The target was a bacterial RTX toxin-activating lysine-acyltransferase.

Target sequence: MPIGYASWAWLSAEAEKRYILDPNSLRYQDWQSGERLWFIDFIAPFSFRDTIKLRRLMGKIHGNSYLARSIRLRKNNKAEVFEHMGGSVDVNESRRMKEAFYQEIKTAFMEENS

Starting minibinder sequence: ELPPFRLPPDPDEDEEDAGVEYYVPVVTENGGPPPPVTSEPGRAFLREIRRRLRERRRQARAEGLPPSPHEPVILLA

Computed backbone of the complex, before any changes:
Amino acid sequence: MPIGYASWAWLSAEAEKRYILDPNSLRYQDWQSGERLWFIDFIAPFSFRDTIKLRRLMGKIHGNSYLARSIRLRKNNKAEVFEHMGGSVDVNESRRMKEAFYQEIKTAFMEENS
Amino acid sequence: ELPPFRLPPDPDEDEEDAGVEYYVPVVTENGGPPPPVTSEPGRAFLREIRRRLRERRRQARAEGLPPSPHEPVILLA
């Protein structure tokens, strides 16, 4: 029985910014626009254990050192970004990557408000 | 490696959409073939997957692009 479904895109910085600001703005041409890995669908509807298995599957497909992100829309129209990492990603590198992404988002929102 | 999983057609789709076949790469830890869908929760999940792929196909057509080779995957129990 199928218990999980996942899809992913490789976004450019421009496509990533648009997707974060409006998840409905993602165009089909954006799915292979760059090198930034995003999970577009990541679904395991029957249990949390299946979510863990699906994450392990992403490690088999993308390697154990991947970093990916996904968006969850909240009711207040705020996008919440989640990060997903391969099992062999170093803790210090993970922290640096998170900080780099946060600075990119902060800069992008500052430019948008200018 | 397993053969791609063919999503069952949705009888409630419009005629234009119902003729389209969707194939999803399958990855399992046990390497077995996907089981037949036998329960309503399982069928509902496969219908949701098919709906998402149909939307993506519509976007590709609207943009004048071929179907993408970076297909999603299904996890089997």
């Amino acid at each position: 029985m199928p218990i999980g479904y996942a899809s992913w895109a490789w976004l450019s910085a421009e496509a990533e910014k648009r997707y974060i600001l409006d998840p409905n703005s993602l165009r089909y041409q954006d799915w292979q626009s760059g090198e930034r890995l995003w999970f577009i669908d990541f679904i395991a509807p029957f249990s949390f254990r299946d979510t863990i298995k699906l994450r392990r599957l992403m490690g088999k497909i993308h390697g154990n050192s991947y970093l990916a992100r996904s968006i969850r829309l909240r009711k207040n129209n705020k996008a919440e970004v989640f990060e997903h990492m391969g099992g062999s990603v170093d803790v210090n590198e993970s922290r640096r990557m998170k900080e780099a992404f946060y600075q990119e988002i902060k800069t992008a929102f500052m430019e948008e408000n200018s | 490696e397993l053969p791609p999983f063919r999503l069952p057609p949705d009888p409630d789709e419009d005629e234009e959409d119902a003729g389209v076949e969707y194939y999803v790469p399958v990855v399992t830890e046990n390497g077995g073939p996907p089981p037949p869908v036998t329960s309503e929760p399982g069928r509902a999940f496969l219908r949701e997957i098919r709906r998402r792929l149909r939307e993506r196909r519509r976007q590709a057509r609207a943009e004048g692009l071929p179907p993408s080779p970076h297909e999603p995957v299904i996890l089997l129990a």

All structures and binding outcomes came from computational predictions of the interface, not from measurement.

## Round 1

Binder Ser68 was changed to Gln and Ile74 to Glu. Ser68, in a loop, had made a backbone hydrogen bond to target Tyr28, and Ile74, in strand 3, had rested on target Pro2. The pair was predicted to strongly disfavor binding. No reliable complex was obtained, and neither substitution could be blamed alone. The starting design remained the running best.

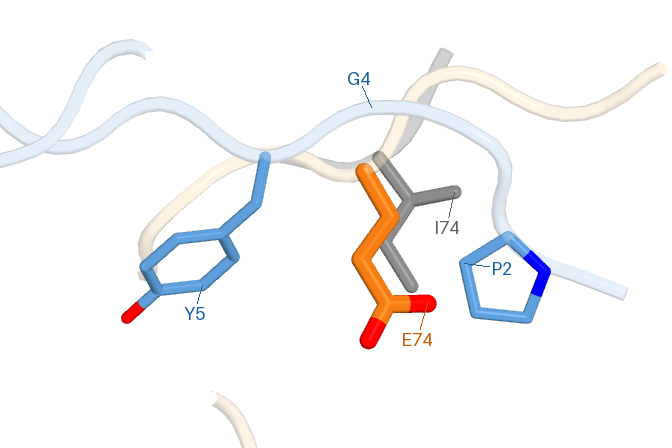
Ile74 to Glu near target Pro2, Gly4 and Tyr5, with the old side chain gray, the new one orange and target residues blue. Throughout, dashed lines are the polar contacts of just the one model drawn; only those that persist from model to model count as bonds in the text.

## Round 2

Binder Leu65, a loop residue lying against target Tyr28 and Gln29, was changed to Asn. The binder was now predicted to bind far more readily and became the running best. Asn65 kept only the Tyr28 contact, but the binder shifted: its Glu29 gained a salt bridge to target Lys53, its Ser68 left Tyr28, and its Leu76 occupied the site previously held by its Leu75. The gain may have reflected this rearrangement, since the contacts of Asn65 did not explain it.

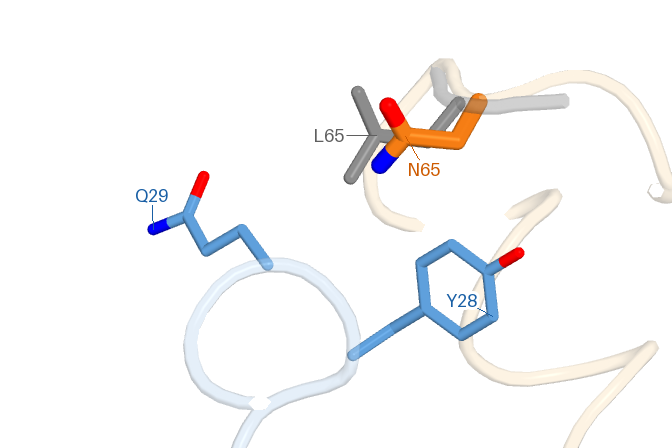
Leu65 to Asn beside target Tyr28 and Gln29.

## Round 3

Binder Leu76, in strand 3, was changed to Gly. It had paired its backbone with target Ile3 and Gly4 and nestled against the helical residues Lys53, Leu54 and Leu57. Of the two designs, the running best was by far the better predicted binder. Gly76 only grazed the target's N-terminus, and the binder moved. In this background, the leucine probably helped hold the strand's end in place.

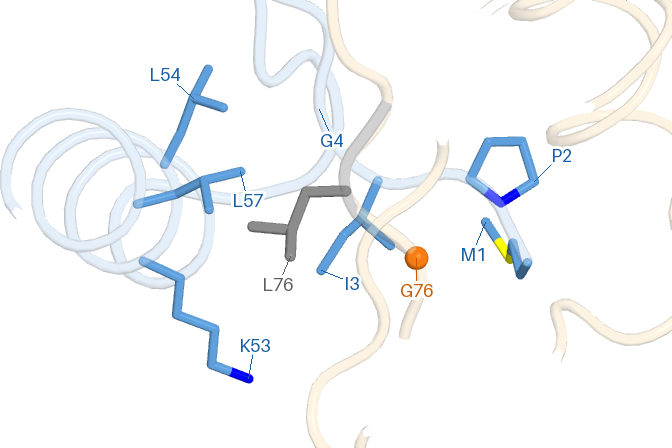
Leu76 to Gly with target Ile3, Gly4, Lys53, Leu54 and Leu57.

## Round 4

In binder helix 2, Phe45 was changed to Asn and Glu63 to Gln. Phe45 had sat among target Pro2 through Tyr5, Ile43, Pro45 and Phe46, while Glu63 had hydrogen-bonded to the backbone of target Tyr28 and Gln29. The substitutions sharply reduced predicted affinity and were discarded. The binder could not be placed with confidence. Removing the ring from a largely nonpolar pocket was a plausible cause, though it was not isolated here.

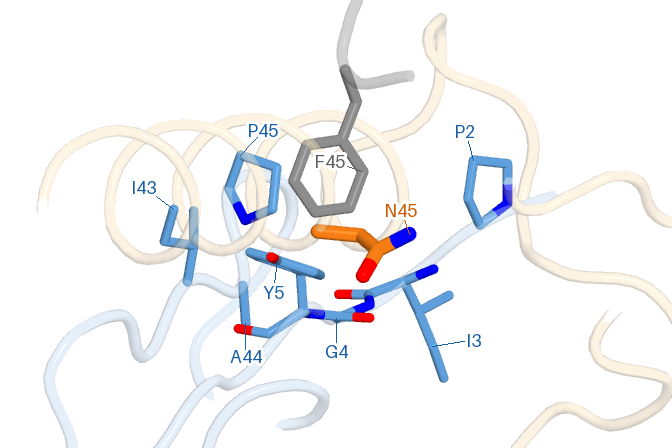
Phe45 to Asn, overlaid on the earlier design's pose, with target Pro2, Tyr5, Ile43 and Pro45.

## Round 5

Binder Pro72, a loop residue that touched target Trp8 and Trp31 and shared a backbone hydrogen bond with Trp8, was changed to Leu. The computed outcome was no real change in binding, and proline was retained. Leu72 lay against target Tyr5 and Ser7, while binder Glu71 took over the backbone bond to Trp8, which may have compensated.

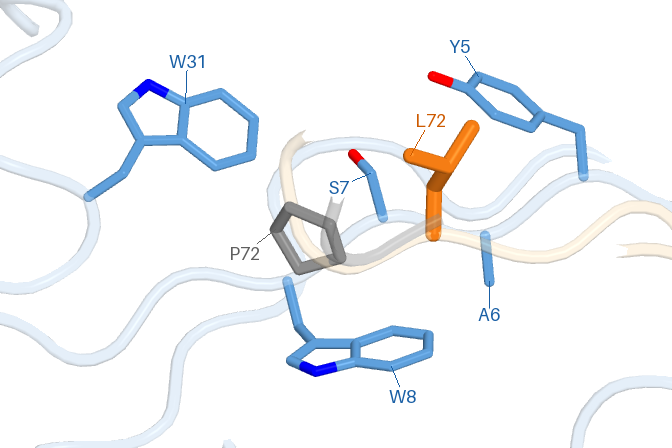
Pro72 to Leu with target Tyr5, Ser7, Trp8 and Trp31.

## Round 6

Binder Pro72, still against target Trp8 and Trp31, was next changed to Ile. This substitution was predicted to strongly disfavor binding and was dropped. Ile72 touched only target Tyr5, and the binder shifted, its Val37 and Pro41 leaving target Pro2 and Phe46, respectively. Since leucine had been tolerated, isoleucine's branching close to the backbone may have suited the loop poorly.

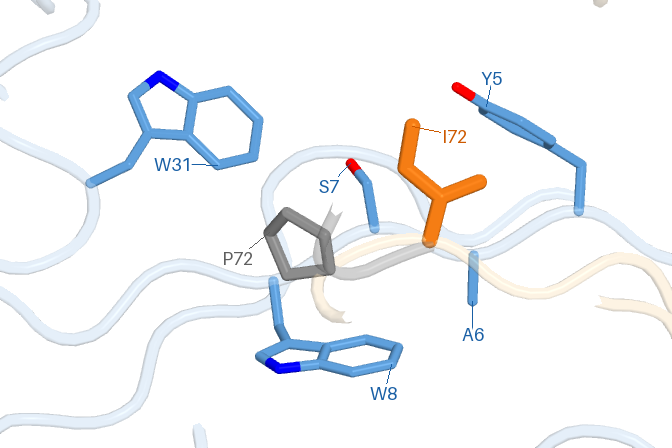
Pro72 to Ile with target Tyr5, Ser7, Trp8 and Trp31.

## Round 7

Binder Ala60, which met target Tyr28 from helix 2, was changed to Leu. The binder was now expected to bind far less readily, so alanine stayed. No dependable bound arrangement emerged. The helix probably approached Tyr28 too closely to accommodate the larger side chain.

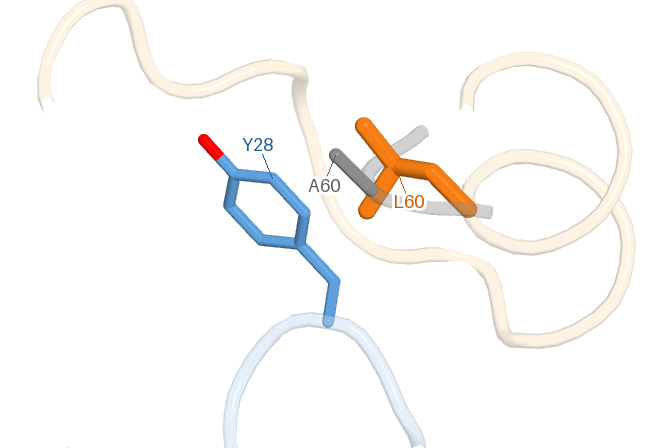
Ala60 to Leu beside target Tyr28.

## Round 8

Binder Pro4 was changed to Leu and Pro72 to Asn. Pro4, in strand 1, had made no lasting target contact, whereas Pro72 had touched target Trp8 and Trp31. Of the two designs, the variant was the better predicted binder, and both substitutions entered the running best. Asn72 kept the backbone pairing with Trp8 and added a side-chain hydrogen bond to that residue's backbone, while binder Ser68 regained its bond to target Tyr28. Leu4 did not engage the target, making the new amide the likelier contributor, although the two were not separated.

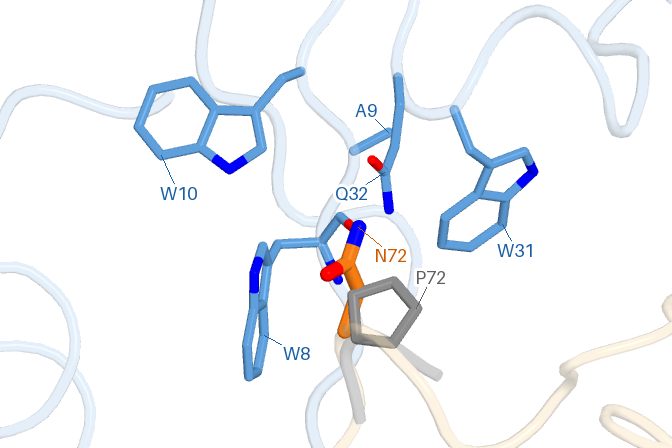
Pro72 to Asn with target Trp8, Trp10, Trp31 and Gln32.

## Round 9

Binder Asn65, in the loop against target Tyr28, was changed back to Leu. The substitution was neutral with respect to predicted affinity, and Asn65 was kept. Leu65 again reached both Tyr28 and Gln29 of the target. The large gain in round 2 therefore seemed to depend on the surrounding sequence rather than on a fixed need for asparagine.

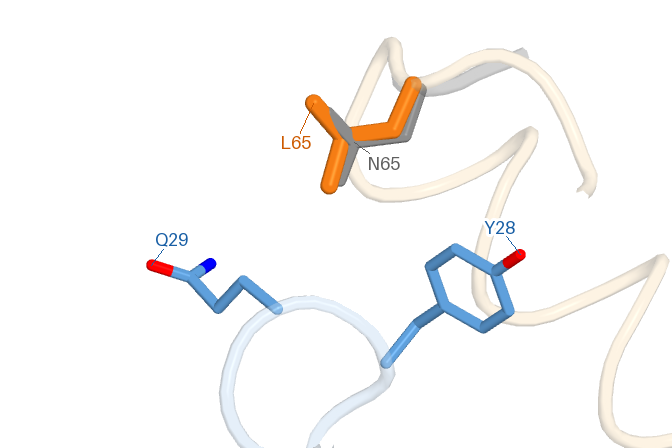
Asn65 to Leu beside target Tyr28 and Gln29.

## Round 10

Binder Leu76 to Gly was tried in the current background, where the leucine still contacted target Ile3, Gly4, Lys53, Leu54 and Leu57. The modelled outcome was no real change in binding, and Leu76 stayed. Gly76 again made only glancing contact, while binder Asn72 moved to hydrogen-bond with target Tyr5 and binder Glu71 paired with target Trp8. These alternative bonds may have cushioned a loss that had been costly in round 3.

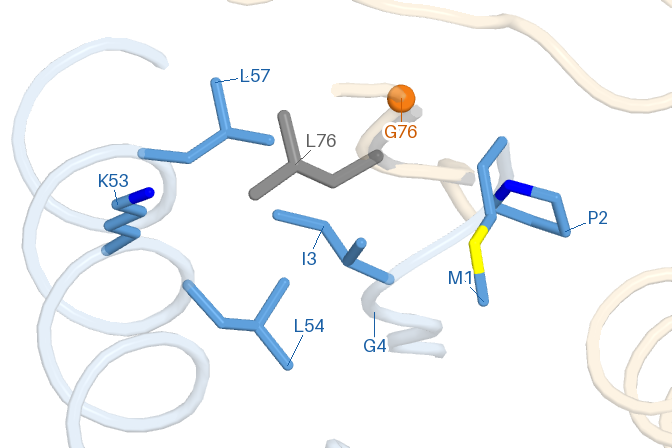
Leu76 to Gly with target Ile3, Gly4, Lys53, Leu54 and Leu57.

## Round 11

Binder Ile49, in helix 2, was changed to Arg, and Val73, in strand 3, to Gly. Both had leaned on target Tyr5, and Val73 also on target Ser7. Together the substitutions were predicted to strongly disfavor binding and were not kept. The complex could not be modelled reliably. A charge beside Tyr5, a more flexible strand, or both could have been responsible.

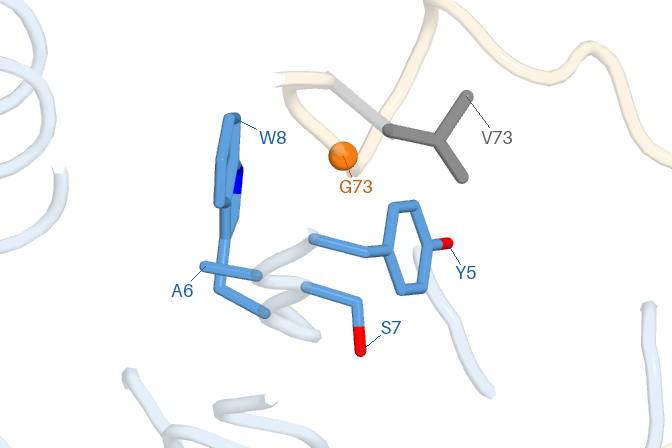
Val73 to Gly with target Tyr5, Ala6, Ser7 and Trp8.

## Round 12

In the binder's loops, Ser39 was changed to Ala and Glu71 to Gly. Ser39 had only brushed target Met1, and Glu71 had no persistent partner. The binder was predicted to bind as before, and the running best stood. Neither new residue held a target contact, suggesting that these side chains contributed little.

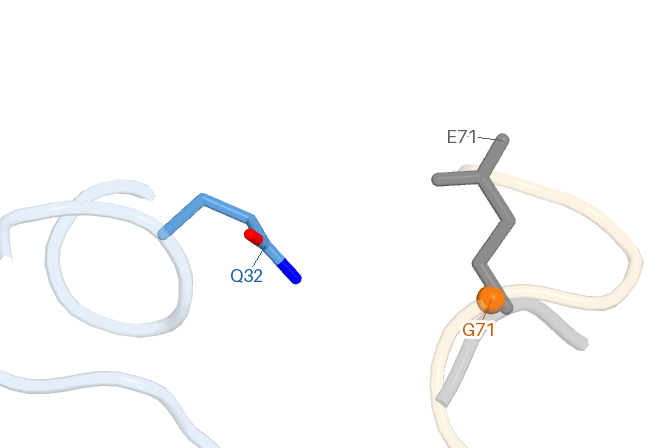
Glu71 to Gly near target Gln32.

## Round 13

Binder Pro66, a loop residue in marginal contact with target Tyr28, was changed to Phe. Neither the variant nor the running best was clearly the better predicted binder, so proline remained. The ring found no stable partner on the target, which probably explained why its bulk made no difference.

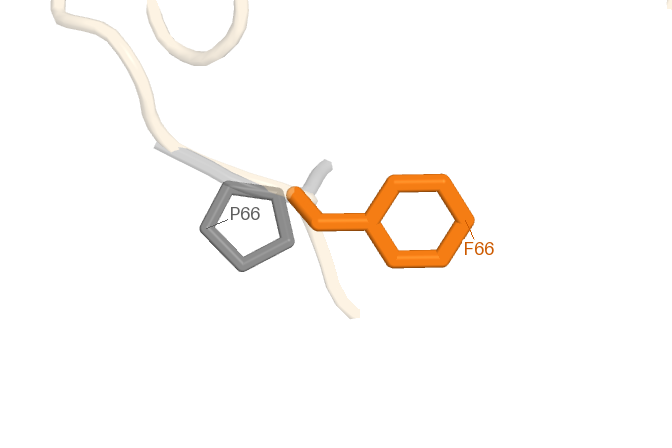
Pro66 to Phe, with no target residue close enough to be drawn.

## Round 14

Binder Phe45 was changed to Glu and Asn72 to Gln. Phe45 had filled the pocket beside the target's N-terminal strand, and Asn72 had bonded to target Trp8. The substitutions reduced predicted affinity and were set aside. Glu45 retained only target Pro2, Pro45 and Phe46, whereas Gln72 kept the Trp8 bonds and added others to target Trp31 and Gln32. A carboxylate in the nonpolar pocket was the likelier liability, though the pairing left this unproven.

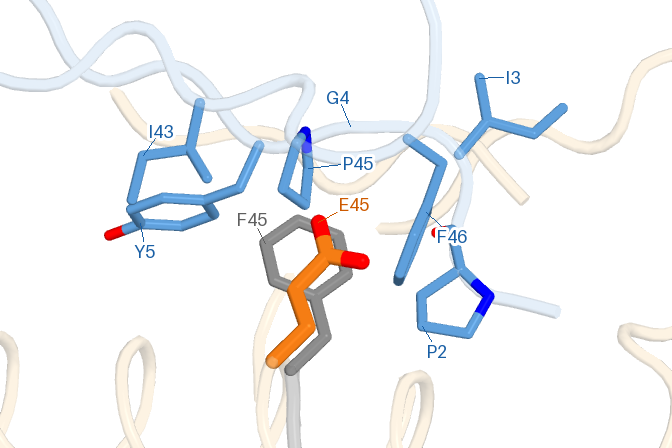
Phe45 to Glu with target Pro2, Tyr5, Ile43, Pro45 and Phe46.

## Round 15

Binder Phe45, in the same pocket, was changed to His with no accompanying substitution. The predicted outcome was a large loss of binding, and Phe45 was retained. His45 touched target Ile43, Pro45 and Phe46 but lost Pro2 through Tyr5. The smaller, more polar ring apparently could not bridge both walls of the pocket, in keeping with the variants carrying Asn or Glu.

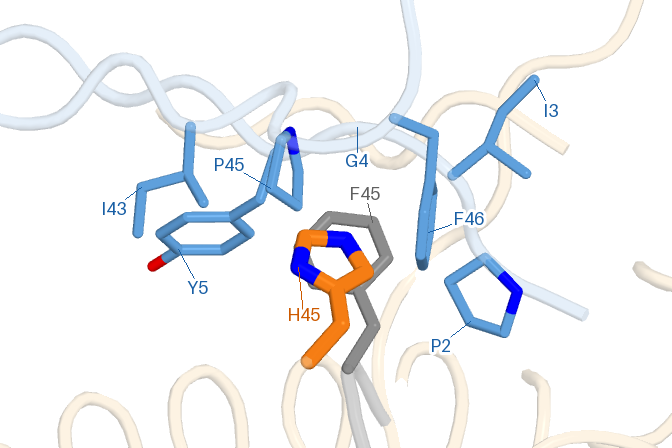
Phe45 to His with target Pro2, Tyr5, Ile43, Pro45 and Phe46.

## Round 16

Binder Ile49, against target Tyr5, was changed to Val. The substitution had a neutral influence on predicted binding and was not adopted. Val49 still reached Tyr5, and binder Leu75 gained contact with target Pro2 and Tyr5. A slightly smaller hydrophobic side chain thus appeared sufficient.

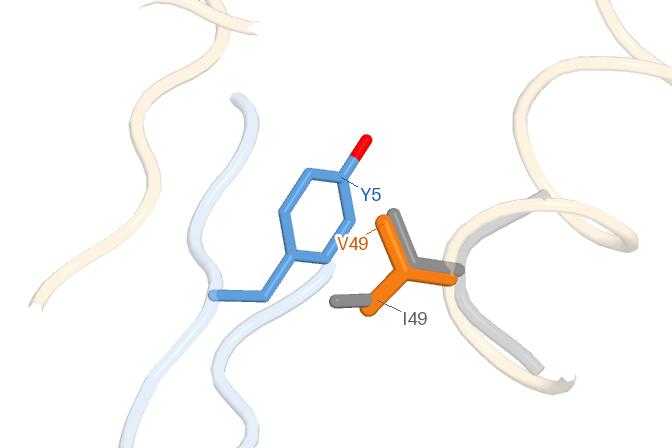
Ile49 to Val beside target Tyr5.

## Round 17

Binder Pro41, which touched target Phe46 from helix 2, was changed to Trp. The binder was expected to bind much as before, and the running best was unchanged. Trp41 met only the same Phe46, so its larger surface presumably added little useful packing.

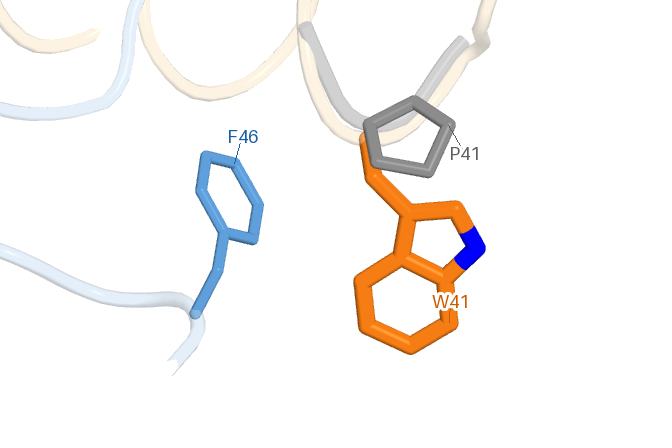
Pro41 to Trp beside target Phe46.

## Round 18

Binder Val24 was changed to Met and Arg56 to Tyr. Val24, in strand 2, had skimmed target Tyr5, while Arg56, in helix 2, had lain against target Tyr28 and Trp31 and formed a salt bridge with target Asp41. The pair was neutral with respect to predicted affinity and was not carried forward. Tyr56 kept the aromatic contacts without the salt bridge, and Met24 settled against Tyr5. Either the bridge was dispensable or the added packing offset its loss.

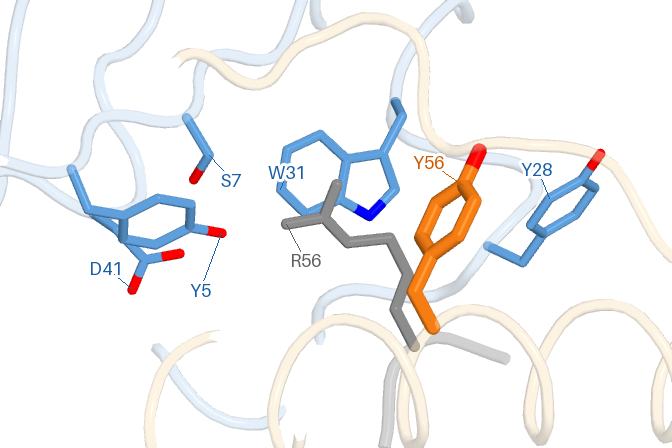
Arg56 to Tyr with target Tyr28, Trp31 and Asp41.

## Final design and target preferences

The best design overall came from round 8 and carried Pro4 to Leu, Leu65 to Asn and Pro72 to Asn. It was predicted to bind far better than the starting design, with a confidently modelled interface.

Final sequence: ELPLFRLPPDPDEDEEDAGVEYYVPVVTENGGPPPPVTSEPGRAFLREIRRRLRERRRQARAEGNPPSPHENVILLA

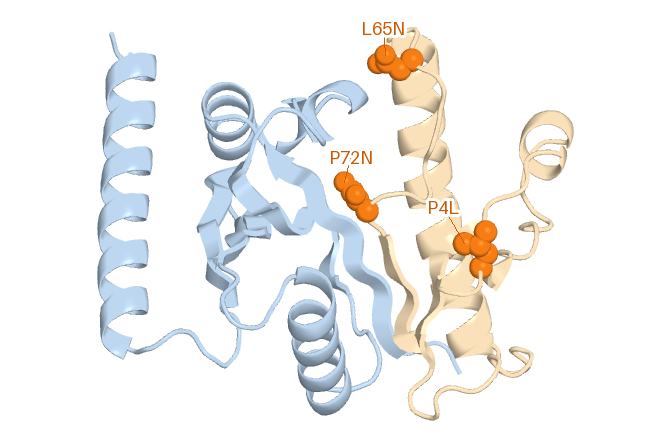
The final complex, with the target pale blue, the binder pale orange and side chains that differ from the start as orange spheres.

The predictions favored a binder strand paired with the backbone of target Ile3, Gly4 and Ala6, with hydrophobic binder Ile74 and Leu76 reaching the target helix around Leu57. Just before that strand, they favored a design whose Asn72 hydrogen-bonded to the backbone of target Trp8. In binder helix 2, they favored a large nonpolar ring at position 45, Ile or Val at 49 against target Tyr5, and a small residue at 60 against target Tyr28. Salt bridges from binder Glu29 to target Lys53 and from binder Arg52 and Arg56 to target Asp41 accompanied this core, although a variant with Tyr56 was tolerated.

The predictions argued against polar or charged replacements for binder Phe45, bulk at 60 and isoleucine at 72. Glycine at 76 was costly in one background and tolerated in another, and charges at 49 or 74 appeared only in unfavorable pairs. Larger aromatic residues at the peripheral positions 41 and 66 brought no predicted benefit.